# Fitting a nanobody to the strands of gamma-glutamylcyclotransferase

A surface built from beta strands poses a mixed chemical problem. Small nonpolar patches lie among charged side chains and exposed backbone groups, and a binder has to cover the patches without leaving polar atoms buried and unpaired. Here that surface belongs to a gamma-glutamylcyclotransferase from Clostridiaceae, and the binder is a nanobody.

The target sequence, possibly one domain of the protein: MSSARYYIAYGSNLNLEQMKMRCSTAEVVGASEFKGYRLVFKGALTNAYATIEECTDGAVPVLIWSLKPQDEKALDRYEGYPRFYFKEMHTVVVNNEPVEAMVYIMNKECKEGIPSGNYYNTIMKGYKDNGLSTEYLEQALKECVKNVNGK

The starting nanobody: EVQLVESGGGLVQAGGSLRLFCAASGFTVSDYVMSWLRQAPGKRREWVALIDSRGITHYADSVKDRFTISRDNAKNTVSLQMNSLKPEDTAIYFCARGKKYSGGYRVLDADYWGQGTQVTVSS

Co-folded model of the target and the binder:
Amino acid sequence: MSSARYYIAYGSNLNLEQMKMRCSTAEVVGASEFKGYRLVFKGALTNAYATIEECTDGAVPVLIWSLKPQDEKALDRYEGYPRFYFKEMHTVVVNNEPVEAMVYIMNKECKEGIPSGNYYNTIMKGYKDNGLSTEYLEQALKECVKNVNGK
Amino acid sequence: EVQLVESGGGLVQAGGSLRLFCAASGFTVSDYVMSWLRQAPGKRREWVALIDSRGITHYADSVKDRFTISRDNAKNTVSLQMNSLKPEDTAIYFCARGKKYSGGYRVLDADYWGQGTQVTVSS
């Protein structure tokens, strides 16, 4: 109950101002790389949300948060857990220490789509504020536009 | 029941290579996070490398690009290829099985490890 849990953020929860509003007791542990996945947008054709899917040589820039139980409860409501997003536990390295951390992954039945401009810009600000390489986010947008519009 | 037996240690000159092996019995290595740790004389035990159940590998900064962890599911073994060895790599190396997670838990909190194998790197 009193122990913190580590949480892997790859989407709008990279945005520090937003997380302060959502989870007032959450604390940043550090930036990291989540190996074995790639960033994609799914869940609605024109208002898609960030998720990740398995990709053997892929990686996703992430921020590791330390959550108290009340923070996780608040995130569960925001993420629509367990119906919209489900949880997995994975190993990540942060500050040269391997930790077990929770990550929200969208229901695998959801289809690829294009995020709204406001949602995308919220994530982009999170990338820039945390010094994460924006090419990952830009590539994810490029791929979803290509796939949704494509051939 | 659960056992981990390390082997492959020895004396090697700086710049040389060794391959360590961890034979596991009583469980399937691919179901767990498997780790190598090391402890030098008078020092605290430190993490070296790990391989998770998906086969994703992670390394401590001090060994990155020199050491490679791998897993042989058919033989139920984990190995550590150590190249470009330095005197500071001298330690007893332990193979460890990570506990299956339930929130708030550190990966290095192993429930089983072996007796270790000595690696000595002479200058």
């Amino acid at each position: 109950m009193s122990s913190a849990r580590y949480y892997i953020a790859y989407g709008s929860n990279l945005n520090l101002e937003q997380m302060k509003m959502r989870c007032s007791t959450a604390e940043v542990v550090g930036a990291s790389e989540f190996k074995g996945y790639r960033l994609v947008f799914k869940g609605a054709l024109t208002n898609a949300y960030a998720t990740i899917e398995e990709c053997t040589d892929g990686a996703v820039p992430v921020l590791i948060w330390s959550l108290k139980p009340q923070d996780e409860k608040a995130l569960d409501r925001y993420e629509g857990y367990p119906r919209f997003y489900f949880k997995e536990m994975h190993t990540v390295v942060v500050n040269n220490e391997p930790v077990e951390a929770m990550v929200y992954i969208m229901n695998k039945e959801c289809k690829e789509g294009i995020p709204s401009g406001n949602y995308y810009n919220t994530i982009m600000k999170g990338y820039k504020d945390n010094g994460l390489s924006t090419e990952y986010l830009e590539q994810a947008l490029k791929e979803c536009v290509k796939n949704v519009n494509g051939k | 029941e659960v056992q981990l037996v390390e082997s492959g240690g020895g004396l090697v000159q700086a710049g040389g290579s060794l391959r360590l092996f961890c034979a596991a019995s009583g469980f399937t290595v691919s179901d767990y996070v498997m780790s190598w740790l090391r402890q030098a004389p008078g020092k605290r035990r430190e993490w070296v490398a790990l391989i998770d159940s998906r086969g994703i590998t992670h390394y401590a900064d001090s060994v990155k690009d020199r050491f490679t962890i791998s897993r042989d599911n058919a033989k139920n073994t984990v190995s550590l290829q150590m190249n470009s060895l330095k005197p500071e790599d001298t330690a007893i190396y332990f193979c460890a099985r990570g506990k299956k997670y339930s929130g708030g838990y550190r990966v290095l909190d192993a429930d089983y490890w072996g007796q270790g194998t000595q690696v000595t790197v002479s200058s």

All structures here are predictions, and each effect on binding is judged from the computed interface rather than measured. Numbering is sequential along each chain, not by an antibody scheme.

In the starting model, binder W47, L50 and H58 together cover target T91, V93 and P98. The binder's CDR2 loop meets target K35 and H90, while CDR3 lies along target E97 to E100. Substitutions always refer to the binder, and each design is built from and compared with the baseline, the best design so far.

## The CDR2 and CDR3 loops

The first design is I56E/R106Y. Binder I56 rests against target K35, and binder R106 forms a salt bridge with target E97. Computed binding goes down sharply, and the nanobody cannot be placed reliably. Losing a nonpolar contact and an ion pair together may be the cause, but there are no new contacts to check.

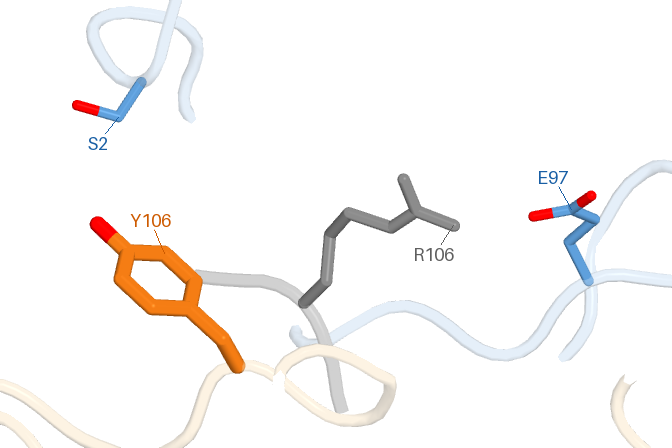
R106Y near target S2 and E97, with the old side chain gray, the new one orange and target residues blue. The close-ups each come from a single predicted structure, whose polar contacts are dashed; the text counts only contacts that most of the models share.

R54H/Y101S replaces an arginine lying against target H90 and a tyrosine with no stable partner. The design scores level with the baseline and is not kept. The histidine still meets target H90, and binder H58 gains packing and a hydrogen bond to the backbone of target T91. Arginine therefore seems dispensable at position 54.

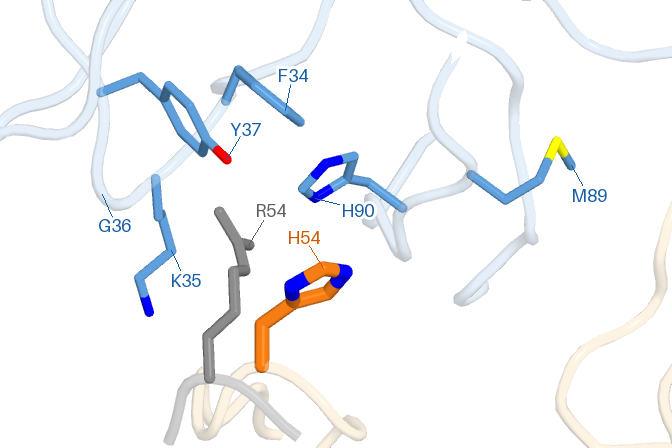
R54H with target K35, Y37 and H90.

In V33I/S53T/Y101V, only the valine of CDR1 starts in contact, grazing target T91. Predicted binding is essentially unchanged, and the baseline stays. The isoleucine grazes the same residue, and the other two positions remain free. The salt bridge from binder R106 to target E97 disappears, which suggests that this pair contributes little.

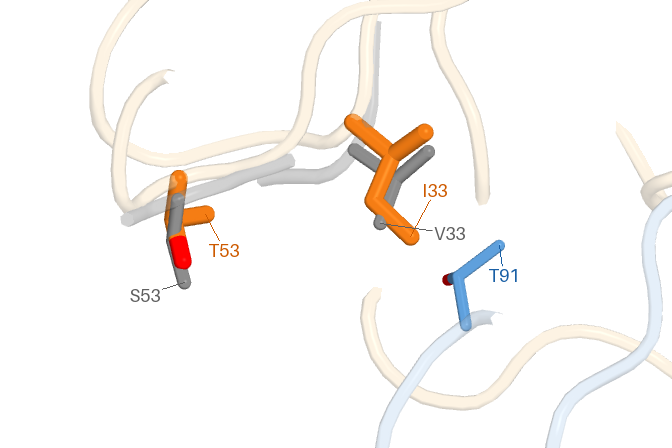
V33I and S53T with target T91.

R54Q/G103A/R106N alters the contact with target H90, a glycine brushing target R5, and the salt bridge to target E97. This is a poorer predicted binder. The glutamine hydrogen-bonds to target Y37, while the alanine and asparagine only skim target E100 and P98, respectively. The new bond apparently does not repay what is removed.

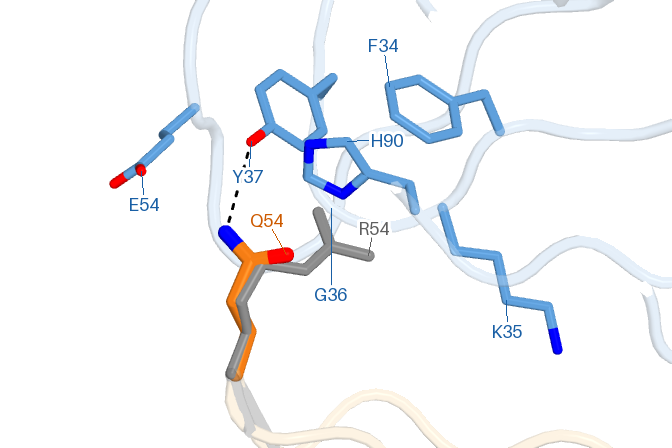
R54Q with target K35, Y37 and H90.

Y101S/D109Q changes two CDR3 residues that have no lasting contact with the target. Computed binding goes up, and both substitutions enter the baseline. Binder S101 hydrogen-bonds to target E100, while Q109 stays free. Binder L108 spreads from target P98 onto T91, V99 and E100, as binder V107 leaves that proline and R106 loses its salt bridge. The loop seems to reseat itself. Y101S brought no gain alongside R54H, so the serine cannot take the credit alone.

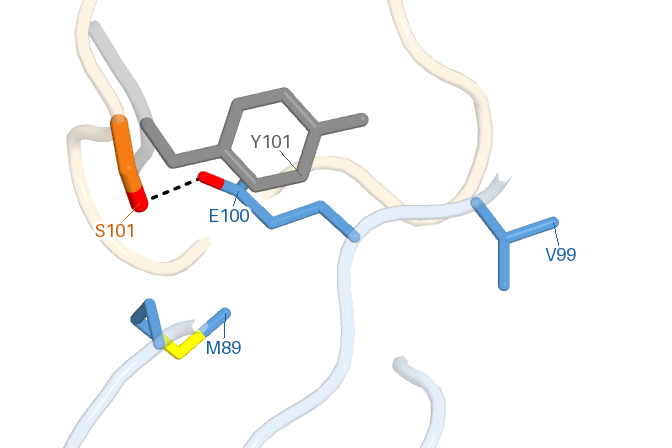
Y101S with target M89, V99 and E100.

## The target surface around K35 and P98

I56L/H58Y/R106K is chemically conservative. In this baseline, binder I56 and H58 both touch target K35, the histidine also meets target V93, and binder R106 leans on target Y6. The design scores below the baseline. Leucine and tyrosine keep the old partners, but lysine only brushes target P98 to E100, and binder L108 loses target T91, V99 and E100. Positive charge alone may not be enough to hold CDR3 in place.

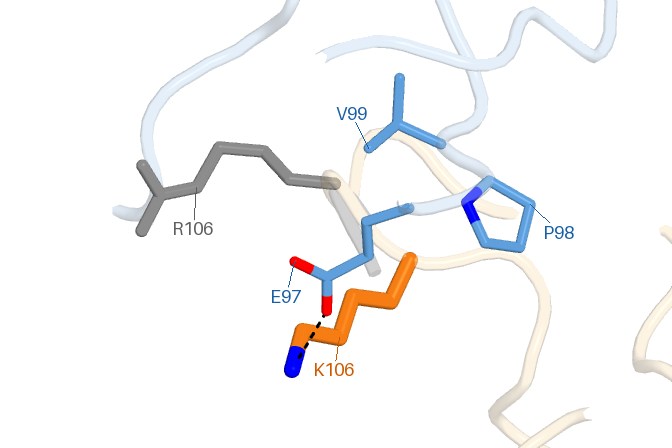
R106K with target E97, P98 and V99, the old binder overlaid on the new pose.

S102W/L108G replaces a serine without a partner and the leucine covering target T91 and P98 to E100. The pair is predicted to destabilize the complex. Glycine makes no lasting contact, and tryptophan only grazes target M89 and E100. Bulk added elsewhere in the loop probably cannot replace a nonpolar side chain seated on the strands.

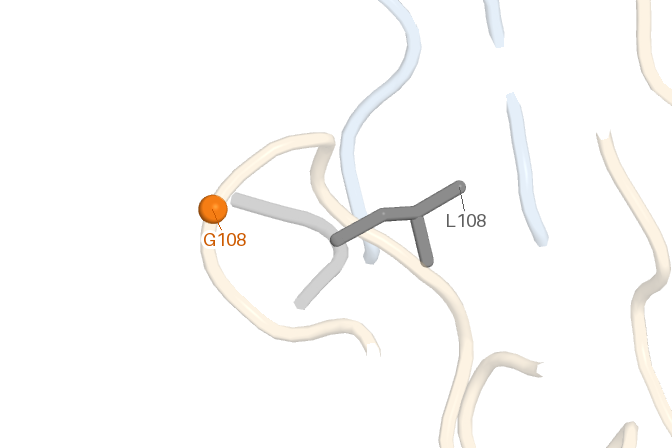
L108G, the old binder overlaid on the new pose, with no target residue near enough to draw.

Next comes R54A/R106I/L108I. Binder R54 currently hydrogen-bonds to the backbone of target K35 and lies against target Y37, while the other two residues meet target Y6 and the patch around target P98. The result is a far poorer predicted binder, with no dependable placement. Isoleucine branches closer to the backbone than leucine and may fit badly, but the loss of both arginines could matter as much.

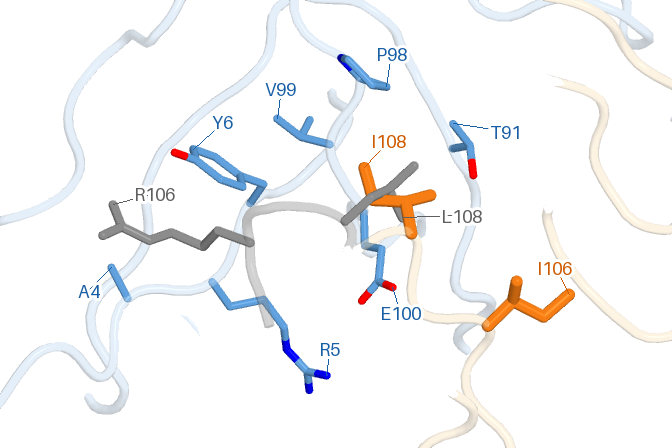
L108I and R106I with target Y6, T91 and P98 to E100.

## The rim beside the target's N-terminus

V33A/I56A/G103R trims side chains that graze target T91 and rest on target K35, and replaces a glycine whose backbone hydrogen-bonds to target R5. Computed binding falls, and the nanobody shifts. Neither alanine holds a contact, and binder R103 sits near the like charge of target R5. Binder T57 loses its backbone bond to target K35, although new bonds form to target M89 and R5. Repulsion and lost packing are both plausible causes.

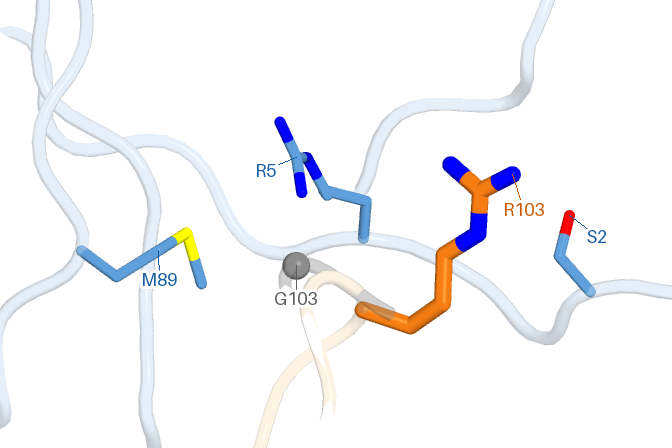
G103R with target S2, R5 and M89.

V33I/Y105F modifies residues in light contact with target T91 and E100, respectively. The design scores below the baseline. The isoleucine contact stays light, but phenylalanine settles against target R5 and Y6. Binder V107 gains target T91 and P98, while binder L108 loses target T91, V99 and E100. A new contact at the rim may thus come at the expense of the rest of the loop.

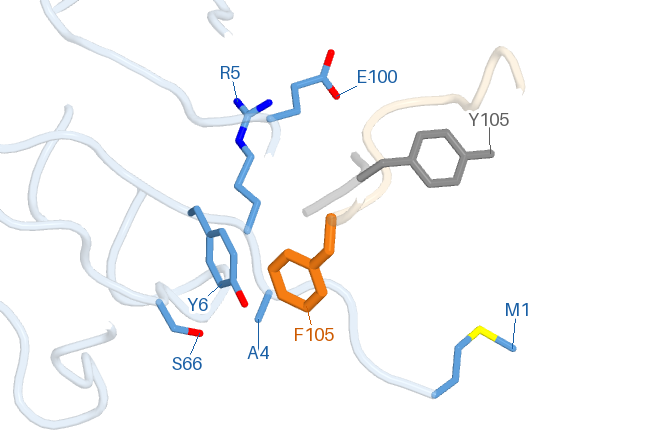
Y105F with target R5, Y6 and E100.

R54A/S102M removes the arginine that reaches target K35 and Y37, and replaces an unengaged serine. Predicted binding weakens. Neither new side chain finds a partner, and binder L108 leaves target T91. The simplest reading is that alanine gives up useful CDR2 contacts and methionine supplies nothing in return.

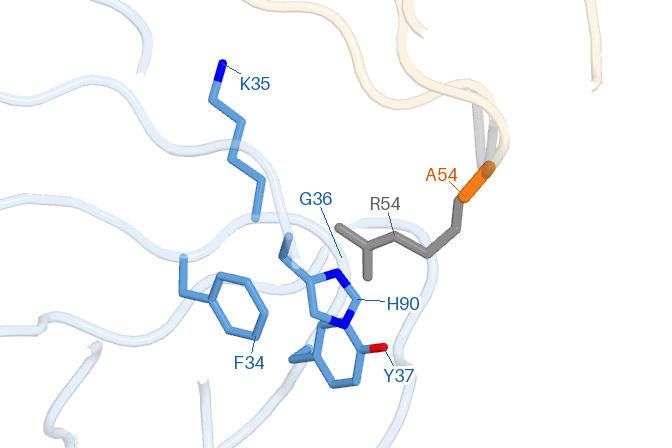
R54A with target K35, Y37 and H90.

G104D/Y105T/R106E rewrites a stretch that brushes target R5 and E100 and leans on target Y6. It makes a poorer predicted binder. Threonine pairs backbone to backbone with target A4 and lies along target A4 to Y6, but the acidic residues make only glancing contacts. Binder L108 loses target T91 and V99, and binder D61 loses its packing with target N96. These losses may outweigh the gain at the rim.

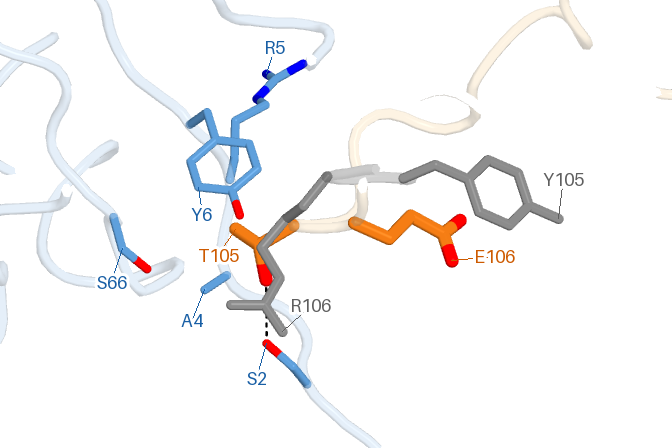
Y105T and R106E with target A4, R5 and Y6, the old binder overlaid on the new pose.

V33L/R106W enlarges the valine that skims target T91 and exchanges the arginine beside target Y6. Computed binding goes down. Binder L33 now sits firmly on target T91, but binder L108 loses that residue and target V99, and tryptophan only brushes target V99 and E100. The rigid ring is probably a poor stand-in for arginine, though the two leucines might also compete for space.

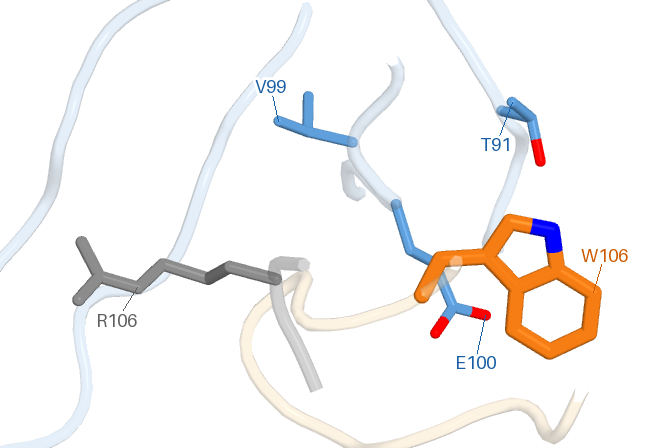
R106W with target T91, V99 and E100, the old binder overlaid on the new pose.

## Target H90 and the neighboring strand

In S53T/R54Y/G104R, the old serine is unengaged, the arginine reaches target K35 and Y37, and the glycine grazes target R5. The combination is predicted to stabilize the complex and becomes the baseline. Binder Y54 lies against target H90, while T53 stays free and R104 just reaches target S2. Packing between the two rings is a reasonable explanation, although no design isolates it.

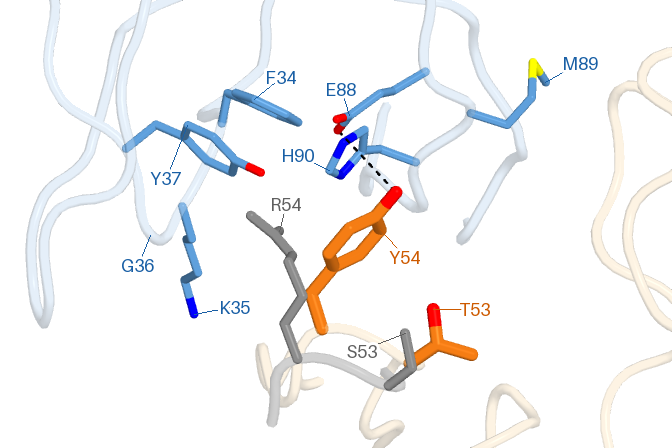
R54Y and S53T with target Y37, E88, M89 and H90.

Y54N/L108Q puts amides in place of the ring at target H90 and the leucine over target T91 and P98 to E100. This design scores below the baseline. Asparagine hardly reaches the histidine, and binder R106 loses a contact with target R5. Glutamine gains a backbone-to-backbone bond with target P98 but covers only that residue. The hydrogen bond seems not to compensate for the lost nonpolar surface.

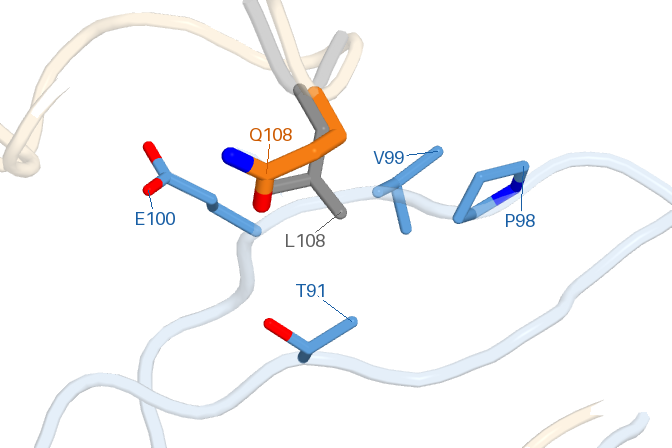
L108Q with target T91, P98, V99 and E100.

Y54D/R104S/L108I changes the same two packing residues, along with the arginine that brushes target S2. Computed binding drops steeply, leaving no trustworthy arrangement to inspect. Both designs containing L108I have this outcome, which casts suspicion on its branching, but each also removes a large side chain at position 54.

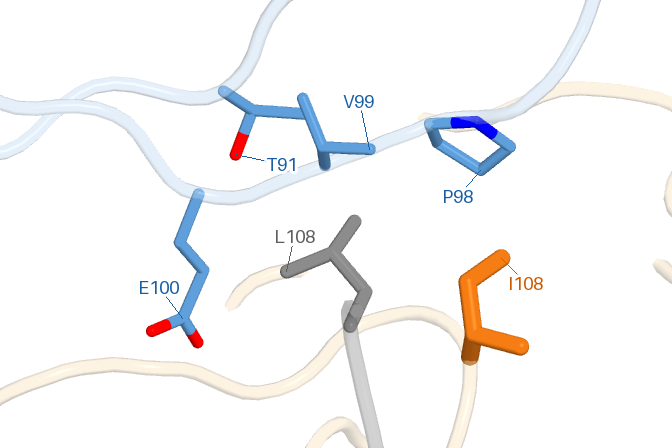
L108I overlaid on the earlier pose, with target T91, P98, V99 and E100.

Y105G/A110Y removes a ring that only skims target E100 and adds one where alanine has no partner. The result is a better predicted binder, and both substitutions are kept. Binder G105 lightly touches target Y6 and E100, Y110 grazes target P98, and binder R106 leaves target R5. These contacts do not explain the gain; glycine may let the loop adopt a more suitable shape.

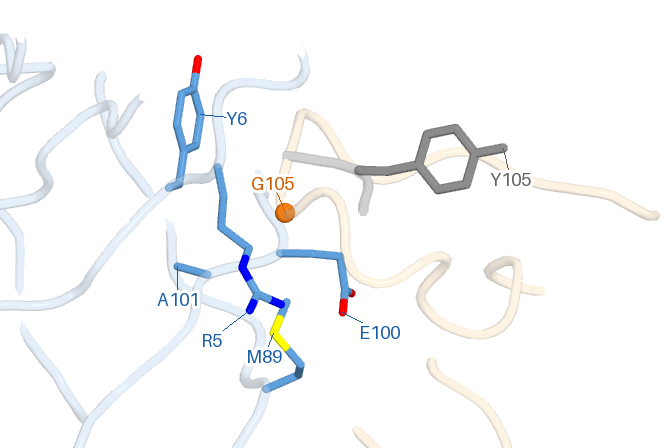
Y105G with target R5, Y6 and E100, the old binder overlaid on the new pose.

Y54F/L108D alters the tyrosine at target H90 and the leucine, which now rests on target P98 and pairs with its backbone. The design scores far below the baseline, and the model finds no reliable way to seat it. A carboxylate against the nonpolar proline ring is the likelier cause, though the missing tyrosine hydroxyl cannot be excluded.

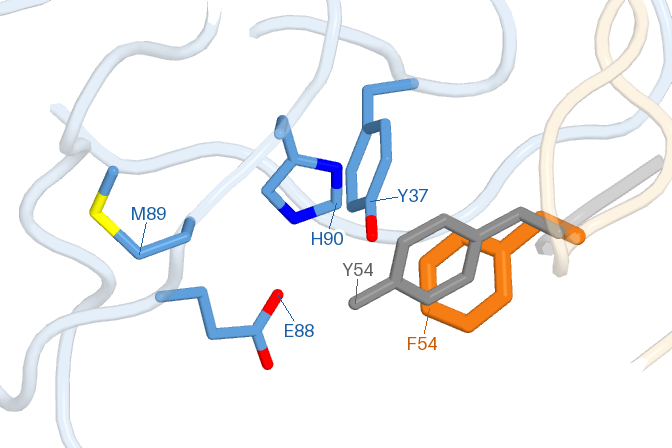
Y54F overlaid on the earlier pose, with target Y37, E88, M89 and H90.

## The whole interface

The best design carries S53T/R54Y/Y101S/G104R/Y105G/D109Q/A110Y and is a far better predicted binder than the starting nanobody.

Its sequence: EVQLVESGGGLVQAGGSLRLFCAASGFTVSDYVMSWLRQAPGKRREWVALIDTYGITHYADSVKDRFTISRDNAKNTVSLQMNSLKPEDTAIYFCARGKKSSGRGRVLQYDYWGQGTQVTVSS

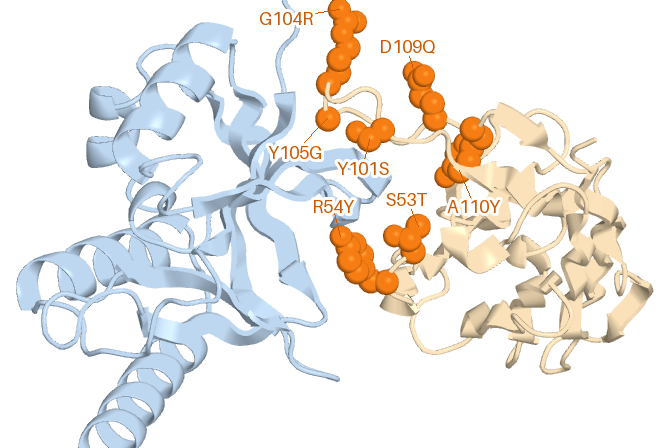
The final complex, with the target pale blue, the binder pale orange and side chains that differ from the start as orange spheres.

The predictions favor a largely nonpolar center, with binder W47, L50, H58 and L108 covering target T91, V93 and P98. Beside it, they favor isoleucine at binder position 56 against target K35, and a large side chain at position 54, with tyrosine against target H90 in the best design. Much of the polar recognition uses the binder's backbone: T57, D61, G103, R106 and L108 hydrogen-bond to target K35, N96, R5, E100 and P98, respectively. The starting salt bridge appears unnecessary.

In CDR3, the models favor keeping G103, R106 and L108, and they accommodate small residues at 101 and 105. Every design that replaces one of those three loses predicted binding, although always in company with other substitutions. The predictions argue against polar, tiny or beta-branched residues at 108, short side chains at 54, positive charge at 103 beside target R5, and new rim contacts that come at the cost of packing on the strands.